# Interface mutations in an antibody Fv designed against a regulatory protein

The target is a regulatory protein, or possibly one domain of it. Its binding site combines a largely hydrophobic patch of strand and loop residues with glycine-containing loops that expose their backbone for hydrogen bonding.

Target sequence: MKKNANPAATVAAWNSAYPAGTEVNYRSHRHATPKRTRTTTEAQVLGGHTAVVWLAGVSGCVALSHCEPA

Starting Fv: VH: QVHLEESGGGLVKPGGSLRLSCVASGFDFSLYILSWIRQAPGKGLEWLSYITPPDIIFSNADSMKGRFTISRDNARSSLYLQVHSLRVEDTAVYYCAREDFDDEHNSQFILHWGQGTLVTVSS VL: QSALTQPPSASGTPGQRVTISCSGSSSINDDTYVHWYQQLPGTAPKLLIYSNNKRPSGVPDRFSGSRSGTSASLAISGLRSEDEADYYCAALDSGGNATVFGTGTKVTVL

Here is the predicted structure of the unmutated complex.
């Protein structure tokens, strides 16, 4: 299954540590060159199964698992 | 069974206002991105706006021009589009939709569409 | 405005393969994904392909999608009369949150 087992806990942990505007390294996939950007939103749960966030200069939302705080 | 049902369309004169509604069932409404798309008669699809679970709004500013407001009411499982200062070029079928997310690809797409409600703006 | 260009029409006879292109250098790239919607006459659009090449449940495998560079393609193999419809590609604008639809392609089955 591609769903996070506890996305609400993931979101809560992220939001307590990283406000909107936090710089991150984003990878579209495991071996992609990281893109340095920043969050434009807090994280949220979509569909009850995925923790996501919106990033400056990136199309649409992305899974939090693809973001590393810088 | 995901179901989305639009209502509130009709005939309105230029300069008029309508509130379009979309009632959802078959899923937890509060957890999903909801969107409005329109299609003028004989024309293509035009995205208008979407609203996220915590009510963050992203909009096609050129199409909405400050005249349309998206909102939702989770208690009623309902999505709204308030349309003001209507013009003849706003004549279209208005669709509500539920978006879904492919976390393998970080890809956001429209999965479920309603059947649409027709707004006709005519003198 | 639309950034995604499609041919206005395509046609084939039953059993043929029809392809529909979708191009847009600002919206189709390695960081964005193309989706395809089928709109049968008088009906709402329906998702046909998402994330370039994935089929949702219930879509037959004779529908396929691909992306190469700034262009995407929908292929319909084994064309059937029920495939007569309008087809739209869509992508998020690069670096943004606006969905851009293609100009649409009317497929006619001869």
């Amino acid at each position: 299954m591609k769903k996070n087992a506890n996305p609400a806990a993931t979101v809560a942990a992220w939001n307590s540590a990283y406000p909107a505007g936090t710089e991150v390294n984003y990878r579209s996939h495991r071996h992609a060159t990281p893109k340095r950007t920043r969050t434009t939103t807090e994280a949220q749960v979509l569909g009850g199964h995925t923790a996501v966030v919106w990033l400056a200069g990136v199309s649409g939302c992305v899974a939090l698992s693809h973001c590393e705080p810088a | 069974q995901v179901h989305l049902e639009e209502s509130g369309g009709g005939l309105v004169k230029p300069g008029g206002s309508l509130r379009l509604s979309c009632v959802a069932s078959g899923f937890d409404f509060s957890l999903y991105i909801l969107s409005w798309i329109r299609q003028a008669p004989g024309k293509g699809l035009e995205w208008l706006s979407y609203i996220t679970p915590p009510d963050i709004i992203f909009s096609n500013a050129d199409s909405m021009k400050g005249r349309f407001t998206i909102s939702r009411d989770n208690a009623r499982s309902s999505l709204y589009l308030q349309v003001h200062s209507l013009r003849v070029e706003d004549t279209a079928v208005y669709y509500c939709a539920r978006e879904d997310f492919d976390d393998e690809h970080n890809s956001q797409f429209i999965l479920h569409w309603g059947q649409g409600t027709l707004v006709t703006v005519s003198s | 405005q639309s950034a995604l260009t499609q041919p206005p029409s395509a046609s084939g006879t039953p059993g043929q393969r029809v392809t529909i292109s979708c191009s847009g250098s600002s919206s189709i790239n390695d960081d964005t994904y193309v989706h395809w919607y089928q709109q049968l006459p008088g009906t709402a659009p329906k998702l046909l392909i998402y994330s370039n090449n994935k089929r949702p449940s219930g879509v037959p495998d004779r529908f396929s999608g691909s992306r190469s560079g700034t262009s995407a393609s929908l292929a319909i193999s084994g064309l059937r009369s029920e495939d007569e419809a309008d087809y739209y590609c869509a992508a998020l604008d690069s670096g943004g949150n606006a969905t851009v639809f293609g100009t649409g392609t009317k497929v006619t089955v001869l």

Every structure and binding outcome described here is computed rather than measured. Binder residues carry the prefix H: (heavy chain) or L: (light chain), and target residues have none. Numbering is sequential along each chain and follows no antibody scheme.

## 1. Mutant at H:Tyr32 and L:Lys54

With leucine in place of H:Tyr32 and aspartate in place of L:Lys54, predicted affinity is greatly reduced from the starting design. H:Tyr32, in CDR-H1, originally rests against Gly47, whereas L:Lys54, in CDR-L2, has no persistent target contact. The mutant cannot be placed reliably on the target. A flat ring may cover glycine better than a branched side chain does, but the charge reversal could also contribute.

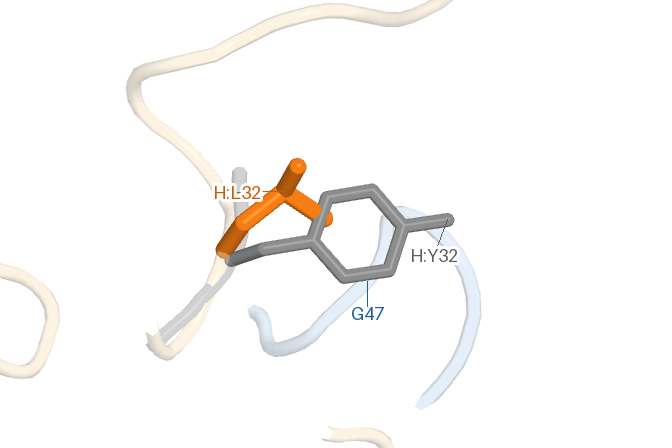
Leucine in place of H:Tyr32 is shown near Gly47, with the old side chain gray, the new one orange and the target blue. These views use one predicted model apiece and draw its polar contacts as dashes; only those that persist from model to model count as bonds in the text.

## 2. Mutant at L:Ser94 and L:Asn97

For asparagine in place of L:Ser94 and leucine in place of L:Asn97, both in CDR-L3, modelled affinity is compromised. Position L:94 only grazes Ser59 with either side chain. L:Asn97 hydrogen-bonds to Trp54 and the Gly60 backbone, and leucine, which has no polar group, makes no lasting contact. Elsewhere, H:Asn106 loses its bond to Tyr26. New contacts from H:Asp103 to Thr50 and from L:Asp31 to Ser28 apparently do not compensate.

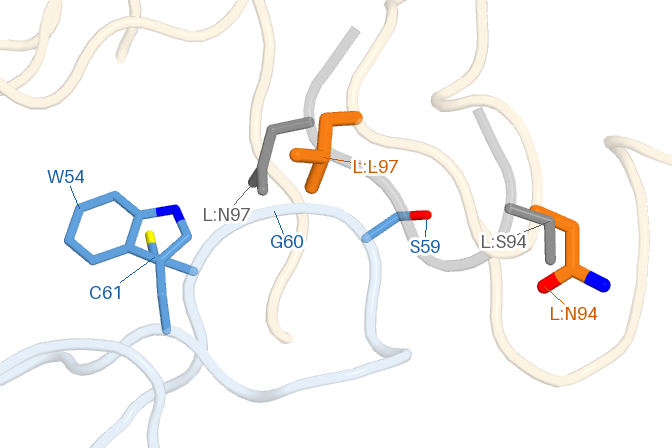
Leucine in place of L:Asn97 and asparagine in place of L:Ser94 appear with Trp54, Ser59 and Gly60.

## 3. Mutant at H:Tyr32 and H:Gln108

Once glutamine is in place of H:Tyr32 and glutamate in place of H:Gln108, binding is expected to decrease sharply. No dependable model of the complex emerges. H:Gln108, in CDR-H3, originally hydrogen-bonds to the Cys61 backbone, and glutamate exchanges its donor group for a negative charge. The ring against Gly47 is also removed, so either mutation could be responsible.

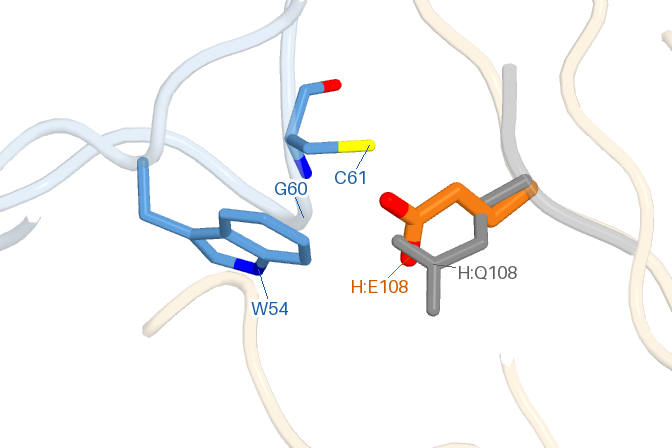
Glutamate in place of H:Gln108 is overlaid on the earlier design's pose beside Trp54, Gly60 and Cys61.

## 4. Mutant at H:Phe101 and L:Asp93

When leucine is put in place of both H:Phe101 and L:Asp93, predicted affinity falls. The CDR-H3 phenylalanine spans Leu46, Thr50, Val52, Cys61 and Val62, while leucine reaches only Leu46 and Cys61 and probably underfills the patch. In CDR-L3, the backbone bond from L:93 to Ser59 disappears, as does that from L:Gly96 to Gly60. The two effects cannot be separated.

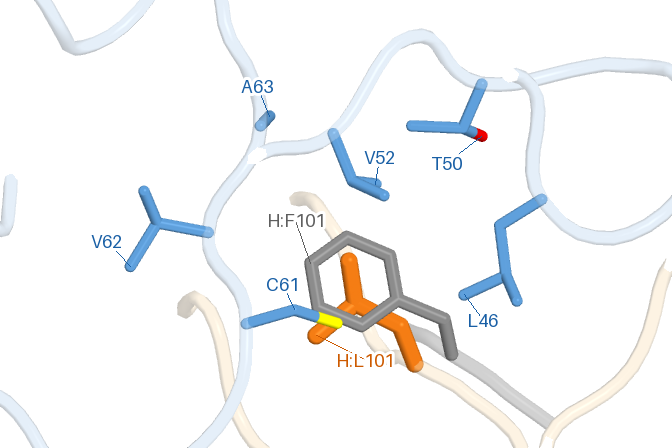
Leucine in place of H:Phe101 is shown among Leu46, Thr50, Val52, Cys61 and Val62.

## 5. Mutant at H:Phe101 and H:Asn106

With tyrosine in place of H:Phe101 and serine in place of H:Asn106, computed affinity is reduced. Tyrosine preserves the ring's packing and adds a hydrogen bond to the Ala63 backbone. Serine, also in CDR-H3, still touches Val62 but gives up the asparagine's bonds to Tyr26, His66 and the Ala63 backbone. L:Asn97 also loses its bond to Gly60. Serine's shorter reach is a plausible cause, although a cost from tyrosine is not excluded.

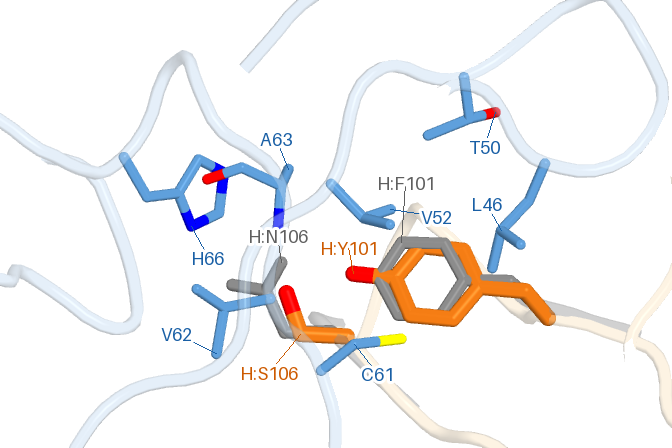
Tyrosine in place of H:Phe101 and serine in place of H:Asn106 appear with Leu46, Val62, Ala63 and His66.

## 6. Mutant at H:Asp103 and L:Asp93

For threonine in place of H:Asp103 and asparagine in place of L:Asp93, predicted affinity is compromised. In CDR-H3, threonine packs against and hydrogen-bonds to Thr50, which the aspartate only brushes. CDR-L3, however, loses the bonds from L:93 to Ser59, L:Gly96 to Gly60 and L:Asn97 to Trp54. L:Asp93 contacts the target through its backbone, so this mutant and mutant 4 suggest that its side chain helps shape the loop.

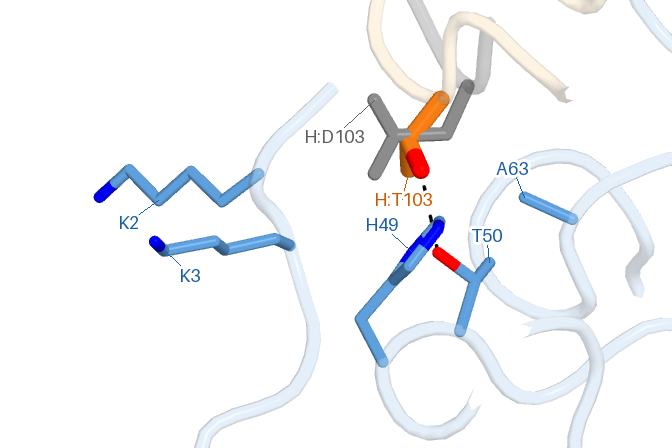
Threonine in place of H:Asp103 is shown with Lys2, Lys3, His49, Thr50 and Ala63.

## 7. Mutant at H:Asn106 and L:Asn97

Once glutamate is in place of H:Asn106 and histidine in place of L:Asn97, binding is expected to decrease greatly. The bound arrangement becomes too uncertain to assign contacts. The original amides bond to different parts of the site, around His66 and Trp54 respectively, and a longer acid and a rigid ring may be unable to reproduce that geometry.

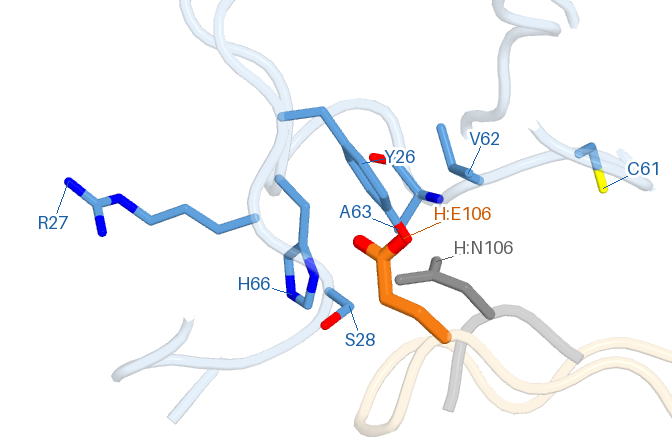
Glutamate in place of H:Asn106 is shown with Tyr26, Val62, Ala63 and His66.

## 8. Mutant at L:Asn97

When phenylalanine alone is put in place of L:Asn97, predicted affinity falls. The mutant has no reliably modelled binding mode, but the cost belongs to this position. The ring cannot supply the hydrogen bonds to Trp54 and the Gly60 backbone, and its bulk may also crowd the interface.

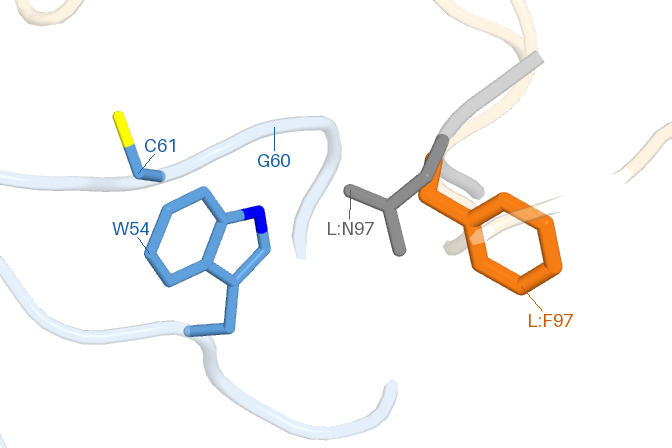
Phenylalanine in place of L:Asn97 appears beside Trp54, Gly60 and Cys61.

## 9. Mutant at H:Leu31

With aspartate in place of H:Leu31, modelled affinity is essentially unchanged. Either residue at this CDR-H1 position lies against Gly47 and bonds to it backbone to backbone, which probably explains why such different side chains are tolerated. The starting Fv remains the best design so far.

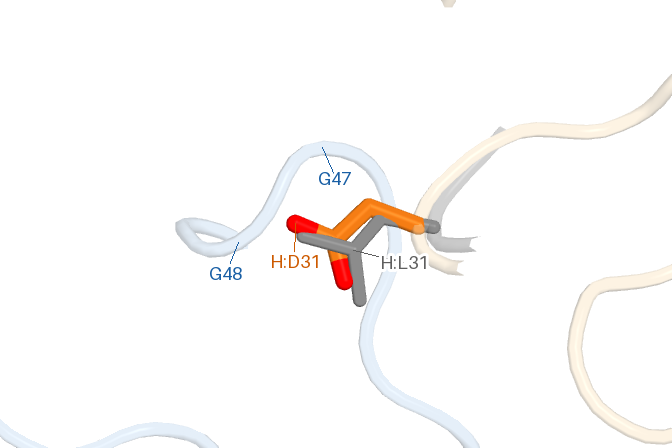
Aspartate in place of H:Leu31 is shown with Gly47 and Gly48.

## 10. Mutant at H:Leu111 and L:Ser94

For alanine in place of H:Leu111 and proline in place of L:Ser94, predicted affinity is improved. The contacts do not explain the gain. Position H:111, in CDR-H3, has no stable target contact before or after, and L:94 still only skims Ser59. H:Pro54 even loses its packing against Gln44, H:Asn106 its bond to Tyr26, and L:Asn97 its bond to Gly60. Proline may stiffen CDR-L3, or alanine may let CDR-H3 settle differently. Both mutations are carried forward as the new basis for comparison.

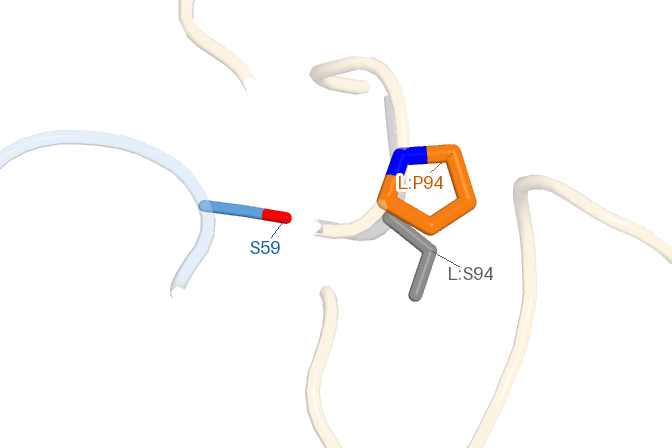
Proline in place of L:Ser94 appears beside Ser59.

## 11. Mutant at H:Leu31 and H:Phe101

Once serine is in place of H:Leu31 and histidine in place of H:Phe101, binding is expected to drop far below that of the best design so far. Serine keeps the backbone bond to Gly47 but not the packing. Histidine retains Val52, Cys61 and Ala63, gains Leu46 and a bond to the Cys61 backbone, and loses Thr50 and Val62. Packing is also gained from H:Pro54 to Gln44 and from H:Asp103 to Thr50. Burying a polar ring in the hydrophobic patch may outweigh these additions, though serine could share the responsibility.

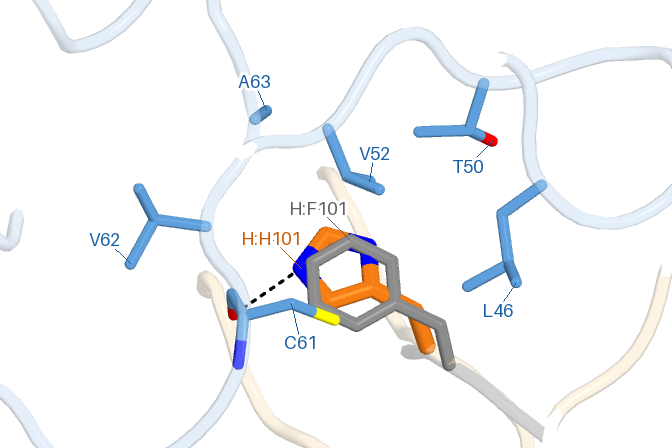
Histidine in place of H:Phe101 is shown among Leu46, Thr50, Val52, Cys61, Val62 and Ala63.

## 12. Mutant at H:Leu31

When phenylalanine is put in place of H:Leu31, predicted affinity holds roughly steady. The Gly47 contacts persist, packing extends to Gly48, and H:Pro54 again meets Gln44. The larger contact surface brings no evident benefit, and the mutation is not retained.

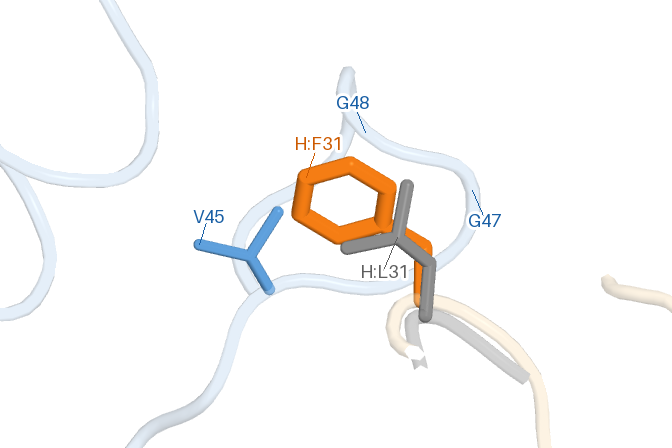
Phenylalanine in place of H:Leu31 appears with Val45, Gly47 and Gly48.

## 13. Mutant at H:Pro54

With lysine in place of H:Pro54, predicted affinity is greatly improved. In the best design so far, this CDR-H2 proline makes only glancing contact with Gln44. Lysine packs against Gln44 and hydrogen-bonds to it through the binder's backbone. Proline lacks a backbone NH and restricts loop geometry, so the gain may owe more to its removal than to lysine's charge, although no other replacement tests this. The lysine is carried forward.

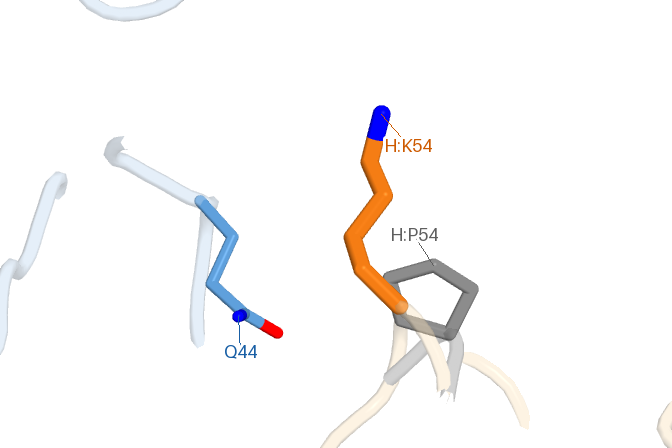
Lysine in place of H:Pro54 is shown beside Gln44.

## 14. Mutant at L:Asn97

For glutamine in place of L:Asn97, computed affinity is about unaltered. The longer amide trades the Trp54 bond for bonds to the backbone of Val58 and Gly60, while the L:Gly96 backbone switches from Gly60 to Ser59. Set against leucine, histidine and phenylalanine, this suggests that having an amide matters more than its exact partner. Asparagine is kept.

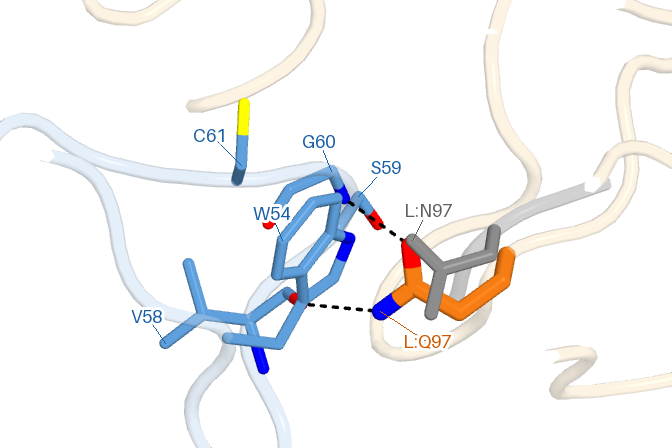
Glutamine in place of L:Asn97 appears with Trp54, Val58, Ser59 and Gly60.

## 15. Mutant at H:Asp103 and L:Gly96

Once proline is in place of H:Asp103 and tyrosine in place of L:Gly96, binding is expected to decrease. In the best design so far H:Asp103 hydrogen-bonds to Thr50, which proline scarcely reaches. Tyrosine loses the glycine's backbone bond to Gly60, and the bonds from L:Gly95 to Ser59 and L:Asn97 to Trp54 also vanish, leaving L:Asn97 resting against Ser59. A bulky residue may distort this turn, but neither mutation is isolated, and neither is kept.

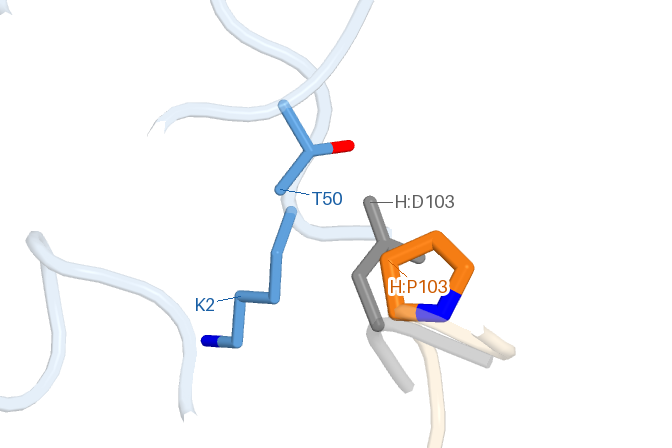
Proline in place of H:Asp103 is shown with Lys2 and Thr50.

## Resulting design and target preferences

The overall best design is mutant 13, with lysine in place of H:Pro54, alanine in place of H:Leu111 and proline in place of L:Ser94. It is predicted to bind far better than the starting Fv. In its confidently modelled interface, H:Thr52 also hydrogen-bonds to Gln44, and H:Asn106 again bonds to Tyr26.

Final Fv: VH: QVHLEESGGGLVKPGGSLRLSCVASGFDFSLYILSWIRQAPGKGLEWLSYITPKDIIFSNADSMKGRFTISRDNARSSLYLQVHSLRVEDTAVYYCAREDFDDEHNSQFIAHWGQGTLVTVSS VL: QSALTQPPSASGTPGQRVTISCSGSSSINDDTYVHWYQQLPGTAPKLLIYSNNKRPSGVPDRFSGSRSGTSASLAISGLRSEDEADYYCAALDPGGNATVFGTGTKVTVL

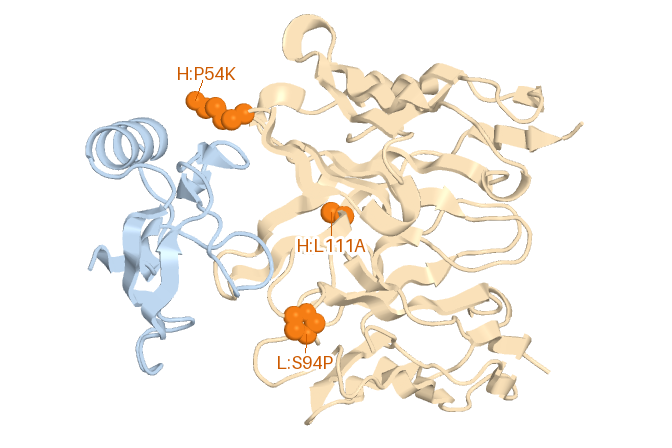
The whole final complex shows the target in pale blue and the binder in pale orange, with side chains that differ from the start as orange spheres.

The predictions favor a nonpolar aromatic ring at H:101 over Leu46, Val52 and Val62, supported by hydrogen-bonding amides at H:106, H:108 and L:97. They favor tyrosine at H:32 against Gly47, and a CDR-L3 that keeps L:Asp93 and L:Gly96 and presents its backbone to Ser59 and Gly60. Except at L:97, these preferences are inferred from paired mutations. H:Ile33, H:Tyr50, H:Thr52 and H:Phe58 surround Trp54 but remain untested.

The clearest predicted gain comes from a residue at H:54, here lysine, that can pack against Gln44 and offer it a backbone hydrogen bond. Alanine at H:111 and proline at L:94 are favored as a pair, while H:31 accepts acidic, aliphatic or aromatic side chains. The predictions argue against proline at H:54 and hydrophobic residues at L:97 and, more tentatively, against smaller or more polar residues at H:101, acids replacing the heavy-chain amides, and bulk at L:96.